# Side-chain changes in a nanobody against a DUF4188 domain-containing protein

Target, a DUF4188 domain-containing protein: MPQRPKRQTVDLSGYPDLVVIYLGMRVNALTGVKTLLGFGPKISAAVDAHPDGLLLHENFLLSLHHFGMRQYWRDFDSLEARSRSEPHRIWWRDFLKDSRGTGFWHETYLRSGGIEAVYVDMQSPAGLARFAPLVEPRGAMFTARHRAGLGGTSPGDAESEGEVYSG

Starting nanobody, numbered sequentially along the chain: QLQLVESGGGLVQPGGSLRLSCEASGSISNIIGRAWYRQAPGKQRELVAWINSLGDAYYADSVKGRFTISRDNAKNTVYLQMNSLRPEDTAIYYCAAMEITTTSWKLHWGKGTPVTVSS

Modelled complex:
Amino acid sequence: MPQRPKRQTVDLSGYPDLVVIYLGMRVNALTGVKTLLGFGPKISAAVDAHPDGLLLHENFLLSLHHFGMRQYWRDFDSLEARSRSEPHRIWWRDFLKDSRGTGFWHETYLRSGGIEAVYVDMQSPAGLARFAPLVEPRGAMFTARHRAGLGGTSPGDAESEGEVYSG
Amino acid sequence: QLQLVESGGGLVQPGGSLRLSCEASGSISNIIGRAWYRQAPGKQRELVAWINSLGDAYYADSVKGRFTISRDNAKNTVYLQMNSLRPEDTAIYYCAAMEITTTSWKLHWGKGTPVTVSS
């Protein structure tokens, strides 16, 4: 019997207003090391307080001088309320006055713009699968376009992944 | 649990030298860098030097050219060589390590070792 890689996706029906932010801070000078060492633990403490609407927080090392994080929020209002509350509001206000030897960036992705995921043979999945159910892709769900909620042409004649690759 | 133990502090005359050591025990796989901080009486704790896991080192302006941070990976130890010491270097010196995992961002602290620079 042939064995194929096990493909999974996520069921995001419970997260219609999902918002994802991806952000980072790069150290550009020694004062930036101090800034990073001061911010990191405060961010971790804020996450540990389980703010309303925060579904998942993930840290990344983009390099030893460039630290990133990604957060998944129930909706934009909950993200915005957290961004404007203390202690985050104080941190951001101070940062806008002086970046203190760092660079900063962020990107925001909205469910309405299309969000999809695939997991292949993952025993400990990351990202969306940490809070949304893993499922087998079926029908239109085995194409990225349709998983993201984007219309258009698909292999819509196939009812399963097996039907697409049979033959 | 990560444990950090400093040693090598003491009393030294101005212009003298000391070498501080910080030995780490426990899991270090998620440690991205090690630091020395200091805290003088009545003052806030301040970053003195930082070394990342690739050996890149950074220094506060007040100690640049006089202090050197280094590491010995075989001993899980970082050092602070302090030369040309001044009375204003008098402080408790703390070793620190920054741990970053997917879910955690922690700064671990040692107990501190006192340094007094006085004639």
């Amino acid at each position: 019997m042939p064995q194929r890689p096990k493909r999974q996706t996520v069921d995001l029906s419970g997260y219609p207003d999902l918002v994802v932010i991806y952000l980072g801070m790069r150290v550009n000078a020694l004062t930036g090391v101090k800034t990073l060492l001061g911010f990191g633990p405060k961010i971790s403490a804020a996450v540990d307080a389980h703010p309303d609407g925060l579904l998942l927080h993930e840290n990344f090392l983009l390099s030893l001088h460039h630290f990133g994080m990604r957060q998944y929020w129930r909706d934009f209002d909950s993200l915005e309320a957290r961004s404007r509350s203390e202690p985050h509001r104080i941190w951001w206000r101070d940062f806008l006055k002086d970046s203190r030897g760092t660079g900063f960036w962020h990107e925001t992705y909205l469910r309405s713009g299309g969000i999809e995921a695939v997991y292949v043979d993952m025993q400990s999945p990351a990202g969306l699968a940490r809070f949304a159910p893993l499922v087998e892709p079926r029908g239109a769900m085995f194409t990225a376009r349709h998983r993201a909620g984007l219309g258009g042409t698909s292999p819509g004649d196939a009812e399963s992944e097996g039907e697409v690759y049979s033959g | 649990q990560l444990q950090l133990v400093e040693s090598g502090g003491g009393l030294v005359q101005p212009g003298g030298s000391l070498r501080l050591s910080c030995e780490a025990s426990g899991s270090i796989s998620n440690i991205i860098g090690r630091a020395w901080y200091r805290q003088a009486p009545g003052k806030q704790r301040e970053l003195v030097a930082w070394i990342n896991s690739l050996g890149d080192a950074y220094y506060a302006d007040s100690v640049k050219g006089r202090f050197t941070i280094s590491r010995d990976n075989a001993k899980n130890t970082v050092y602070l060589q302090m030369n040309s010491l001044r009375p204003e270097d008098t402080a408790i010196y703390y070793c620190a390590a920054m741990e970053i995992t997917t879910t955690s961002w922690k700064l671990h602290w040692g107990k501190g070792t006192p340094v007094t620079v006085s004639s």

All structures and binding outcomes described here were predicted computationally, not measured.

## 1. Trp50Met

Trp50Met was predicted to destabilize the complex severely, so the starting design remained the current lead. In CDR2, Trp50 had rested against Val33 and Leu37 on a target helix, and the mutant could not be placed reliably. A flexible methionine probably could not cover that hydrophobic patch as the broad indole ring had.

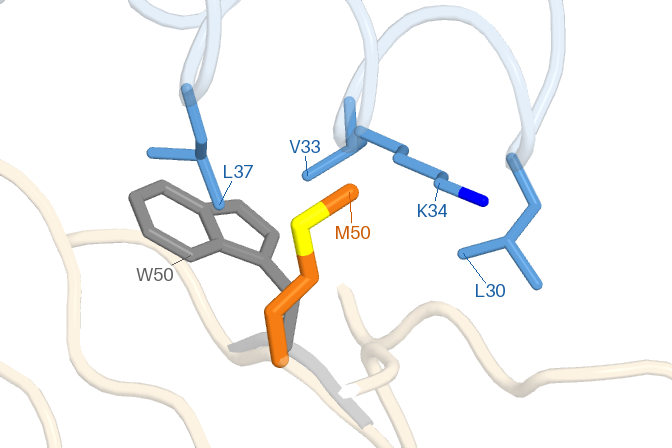
Trp50Met laid onto the earlier design's pose, with the old side chain gray, the new one orange and target Leu30, Val33, Lys34 and Leu37 blue. Dashes in these pictures mark polar contacts in a single prediction; a bond that most other predictions lack is treated as absent in the text.

## 2. Asn52Thr

Asn52Thr left predicted stability about the same and was not kept. This CDR2 asparagine had only grazed target Leu64 and His65. Threonine packed against Leu64, but the binder's Thr102 lost its packing on target Glu58, possibly offsetting the gain.

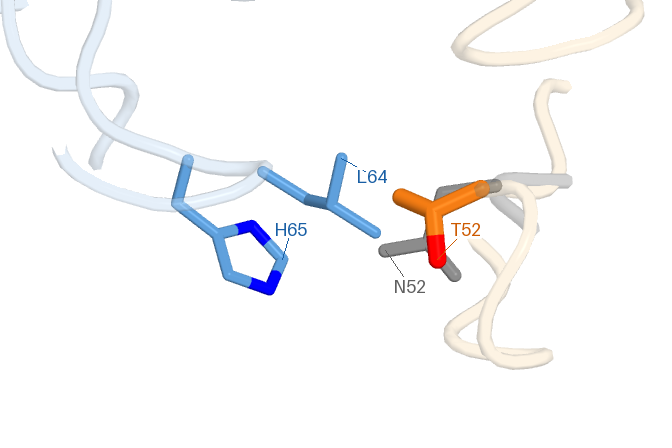
Asn52Thr beside target Leu64 and His65.

## 3. Asp56Thr

With Asp56Thr, the complex was predicted to be neither stabilized nor destabilized, and the current lead stood. Asp56 in CDR2 had hydrogen-bonded to target His65, whereas threonine made no lasting contact, suggesting that the bond contributed little.

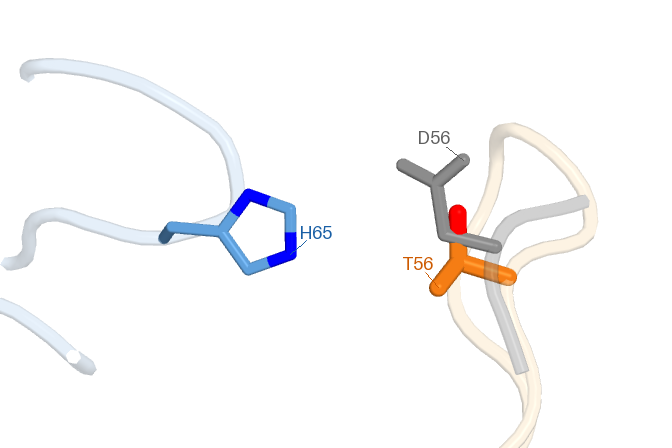
Asp56Thr beside target His65.

## 4. Tyr58Asp/Thr102Leu

Strong destabilization was predicted for Tyr58Asp/Thr102Leu, which was set aside. Tyr58 in CDR2 had covered target Leu30 and Val33, while Thr102 in CDR3 had leaned on target Glu58 and paired its backbone with that of Asn59. The mutant had no dependable pose. Either a charge on a hydrophobic patch or a hydrocarbon in polar surroundings could have been responsible.

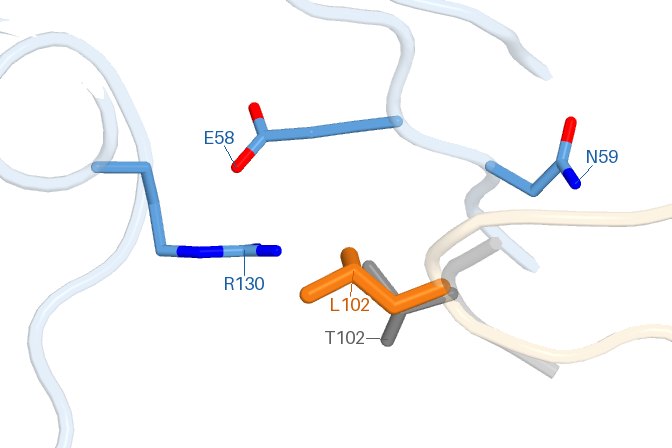
Thr102Leu near target Glu58, Asn59 and Arg130.

## 5. Ile32Glu/Thr103Ser

Ile32Glu/Thr103Ser was predicted to destabilize the complex greatly and was dropped. Ile32 in CDR1 had sat against target Leu61, Leu64 and Phe67, while Thr103 in CDR3 had hardly reached target Asn59. The mutant's placement was uncertain. A carboxylate among hydrophobic residues seemed the likelier cause, although this pair did not separate the two changes.

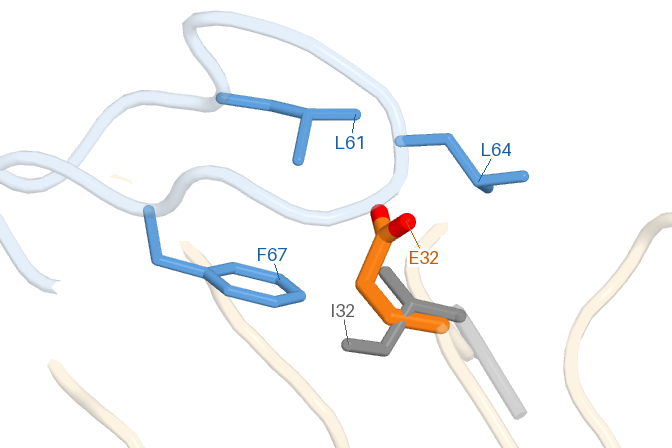
Ile32Glu near target Leu61, Leu64 and Phe67.

## 6. Thr102Tyr

Thr102Tyr was predicted to stabilize the complex, and this mutant became the current lead. Tyrosine preserved the backbone hydrogen bond with target Asn59 and the packing on Glu58. It also reached target Ala126 and Arg130, and hydrogen-bonded to Glu58 and the backbone of Gly127. A large ring with a polar tip appeared well suited to a site offering both packing surface and hydrogen-bond partners.

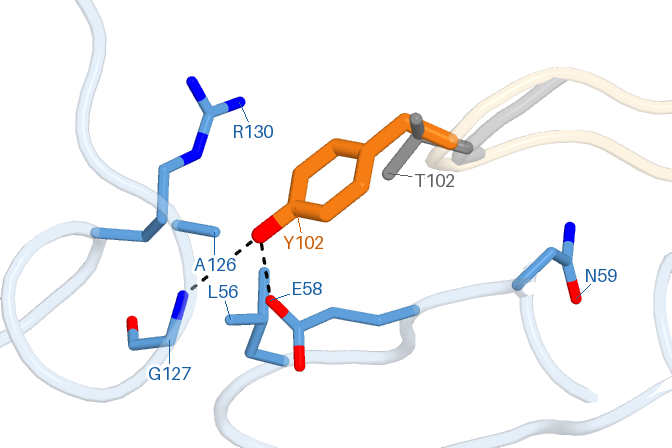
Thr102Tyr among target Glu58, Asn59, Ala126, Gly127 and Arg130.

## 7. Tyr58Ile/Thr103Asn

Together, Tyr58Ile/Thr103Asn destabilized the modelled complex, and neither change was retained. Isoleucine still touched target Leu30 and Val33 but lacked the hydrogen bond to target His65 that Tyr58 made in the current lead. Asn103, like threonine, stayed at the fringe of the interface.

Elsewhere, the binder's Leu47 lost target Leu37 and its Tyr102 lost the bond to target Gly127. These losses may have outweighed new hydrogen bonds from the binder's Asn52 and Trp105 to target His65 and Asn59, respectively.

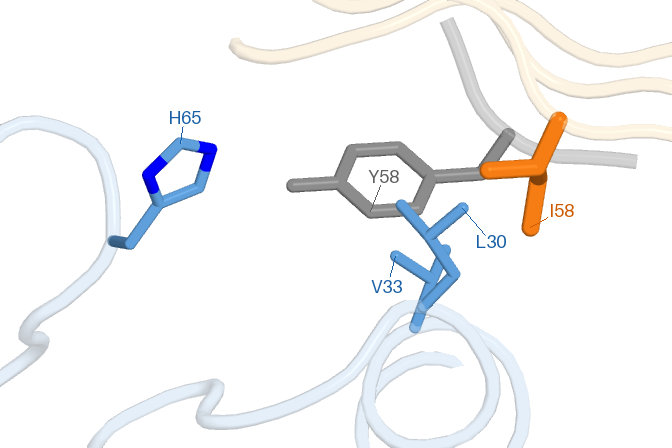
Tyr58Ile near target Leu30, Val33 and His65.

## 8. Ser53Tyr/Ser104His

Ser53Tyr/Ser104His made no clear difference to predicted stability, so the current lead was unchanged. In CDR2, Tyr53 packed against target Leu64, which serine had only brushed. In CDR3, His104 hydrogen-bonded to target Asp48 in place of serine's backbone bond to target Asn59, which gained a bond from the binder's Trp105. The contacts did not explain why these additions brought no benefit.

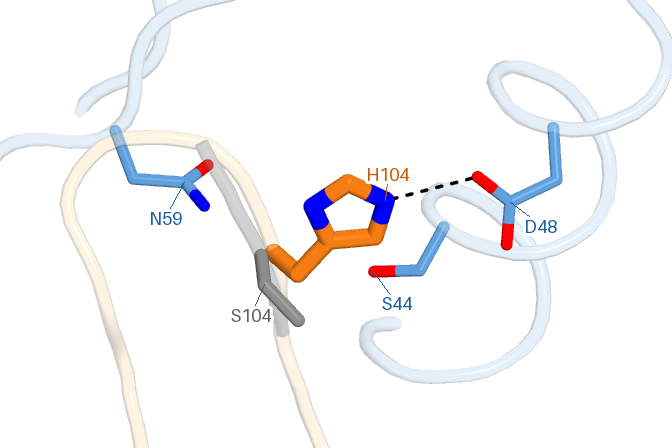
Ser104His near target Ser44, Asp48 and Asn59.

## 9. Tyr102Phe

For Tyr102Phe, the prediction was a sharply destabilized complex, and tyrosine stayed. The change removed only a hydroxyl group, yet no trustworthy pose emerged. Since Tyr102 had hydrogen-bonded to target Glu58 and Gly127, a wholly nonpolar ring may have covered these polar groups without satisfying them.

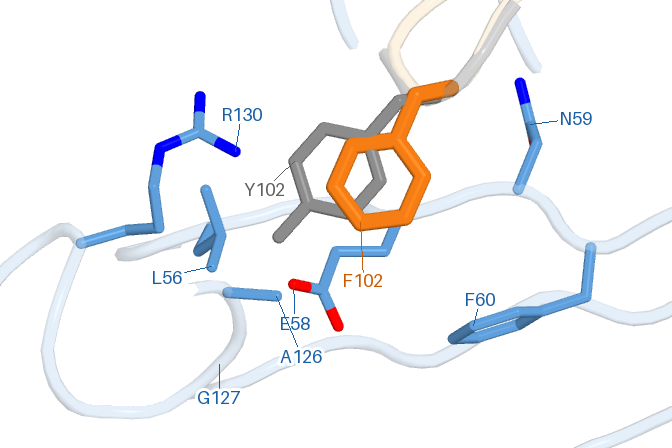
Tyr102Phe among target Glu58, Ala126, Gly127 and Arg130.

## 10. Tyr58Leu/Tyr102Leu

The Tyr58Leu/Tyr102Leu mutant was predicted to destabilize the complex and went no further. Tyr58 had engaged target Leu30, Val33 and His65, and Tyr102 the site around target Glu58 and Gly127. Leucine could replace neither tyrosine's side-chain hydrogen bonds, and the new contacts remained uncertain. The phenylalanine result made position 102 the more probable cause.

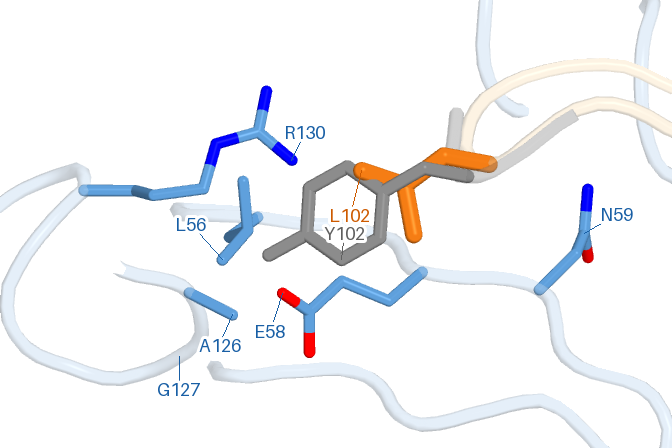
Tyr102Leu among target Glu58, Asn59, Gly127 and Arg130.

## 11. Tyr102Phe/Leu107Ile

Tyr102Phe/Leu107Ile heavily destabilized the predicted complex and was discarded. Leu107 in CDR3 had only skimmed target Pro41, and the mutant again had no reliable placement. Losing the Tyr102 hydroxyl near target Glu58 and Gly127 had been similarly costly alone, so this result said little about Ile107 except that it offered no rescue.

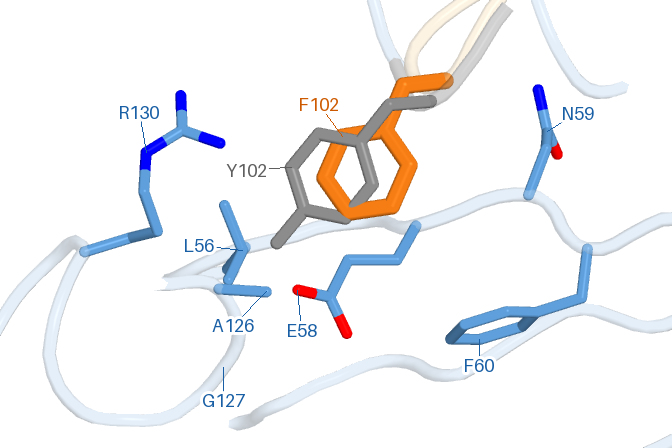
Tyr102Phe near target Leu56, Glu58, Phe60 and Gly127.

## 12. Leu54Gly/Tyr58Leu

Combining two CDR2 changes, Leu54Gly/Tyr58Leu was predicted to stabilize the complex and became the current lead, with Tyr102 retained. Gly54 gave up most of leucine's contact with target Leu64. Leu58 kept target Leu30 and added Ala29, but lost Val33 and the bond to His65.

The binder's Asp56 now packed against and hydrogen-bonded to target His65, while its framework Leu47 exchanged target Leu37 for Leu30. This edge of the interface may have settled into a better fit, but neither change could be credited alone.

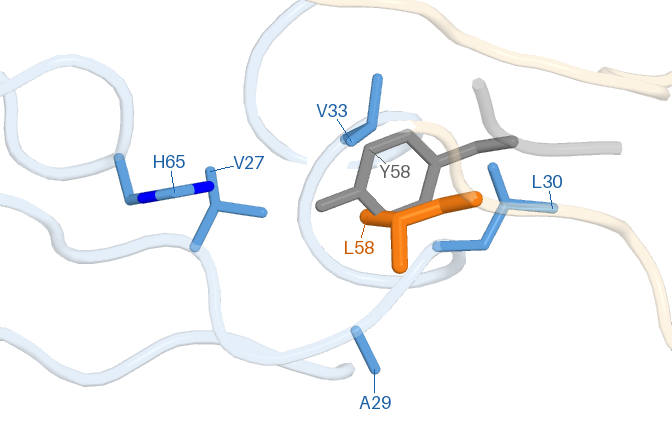
Tyr58Leu near target Ala29, Leu30, Val33 and His65.

## 13. Ile100Met/Ser104Gln

In CDR3, Ile100Met/Ser104Gln stabilized the computed complex, and both changes joined the current lead. Ile100 had touched target Asn59 and Phe67, and the longer methionine extended that packing to Phe60 and Leu61. Gln104 hydrogen-bonded to target Asp48 while keeping the backbone bond to Asn59 that histidine had lost. Wider coverage of the strands, the added polar contact or both may have helped.

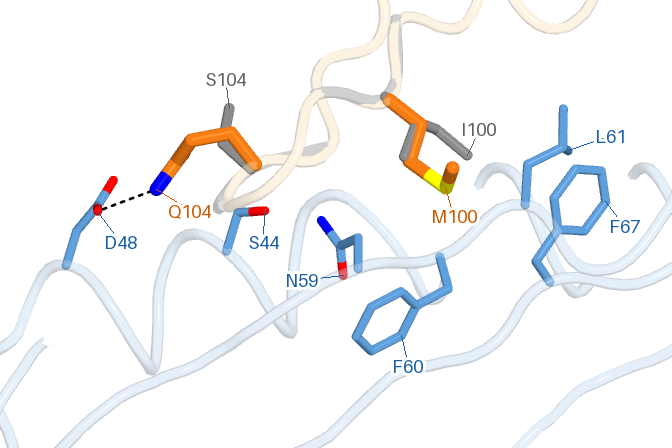
Ile100Met/Ser104Gln near target Asp48, Asn59, Phe60, Leu61 and Phe67.

## 14. Ile32Glu

On its own, Ile32Glu was predicted to destabilize the complex severely, so isoleucine was kept. Ile32 had packed against target Phe67, whereas glutamate scarcely met Phe67 or Leu61. The binder's Met98 also traded target Pro41 for Leu36 and Phe67. The result supported the earlier inference that this hydrophobic patch accommodated a negative charge poorly.

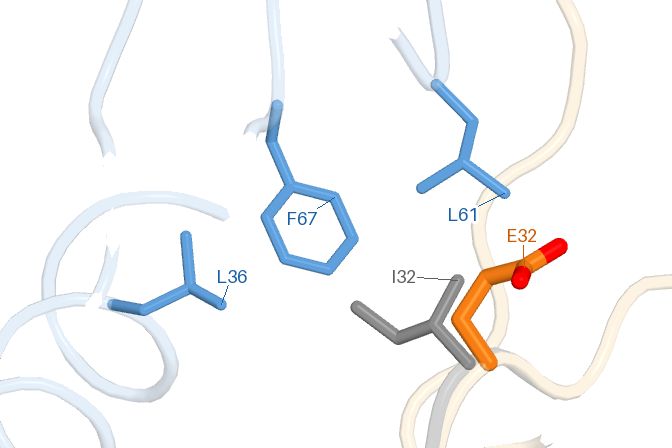
Ile32Glu near target Leu36, Leu61 and Phe67.

## 15. Asp56Ser/Tyr102Glu

After Asp56Ser/Tyr102Glu, predicted stability was essentially unchanged, and the current lead stayed. Ser56 had little of aspartate's contact with target His65, and Glu102 kept only the backbone pairing with target Asn59. The contacts did not explain why so much could be lost without penalty. Still, tolerance of glutamate, like that of threonine, was consistent with a preference for a polar group at position 102.

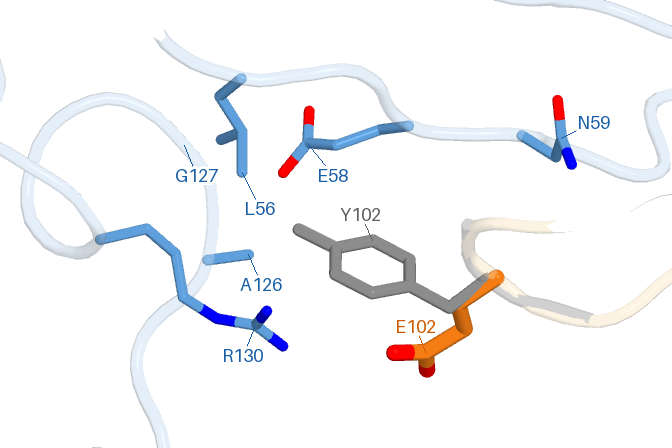
Tyr102Glu among target Glu58, Asn59, Gly127 and Arg130.

## The final design and what the target favored

The best design was mutant 13, carrying Leu54Gly/Tyr58Leu/Ile100Met/Thr102Tyr/Ser104Gln. It was predicted to form a far more stable complex than the starting design, with moderate confidence in the modelled interface.

Final nanobody: QLQLVESGGGLVQPGGSLRLSCEASGSISNIIGRAWYRQAPGKQRELVAWINSGGDALYADSVKGRFTISRDNAKNTVYLQMNSLRPEDTAIYYCAAMEMTYTQWKLHWGKGTPVTVSS

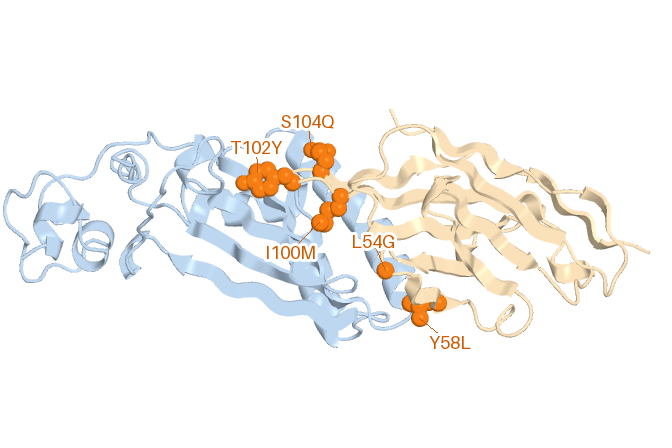
The whole final complex, with the target pale blue, the binder pale orange and the side chains that differ from the start as orange spheres.

The predictions favored hydrophobic coverage of two target surfaces. The binder's Tyr37, Leu47, Trp50, Leu58, Met98 and Leu107 lined the largely helical stretch from target Ala29 to Pro41. Its Ile32 and Met100 covered the strands around target Phe67, and its Trp105 bridged the two surfaces. Of these positions only 32, 50, 58 and 100 informed side-chain choice: a nonpolar residue was favored at 32 and a broad ring at 50, along with leucine at 58 paired with Gly54, and methionine at 100 paired with Gln104.

On the polar side, the favored CDR3 made backbone hydrogen bonds to target Asn59, reached target Asp48 with Gln104, and placed Tyr102 against target Glu58 and Gly127. Binder positions 52, 53 and 56 tolerated the changes tried. The predictions argued against glutamate at 32, methionine at 50 and purely nonpolar side chains at 102, and less certainly against aspartate or isoleucine at 58.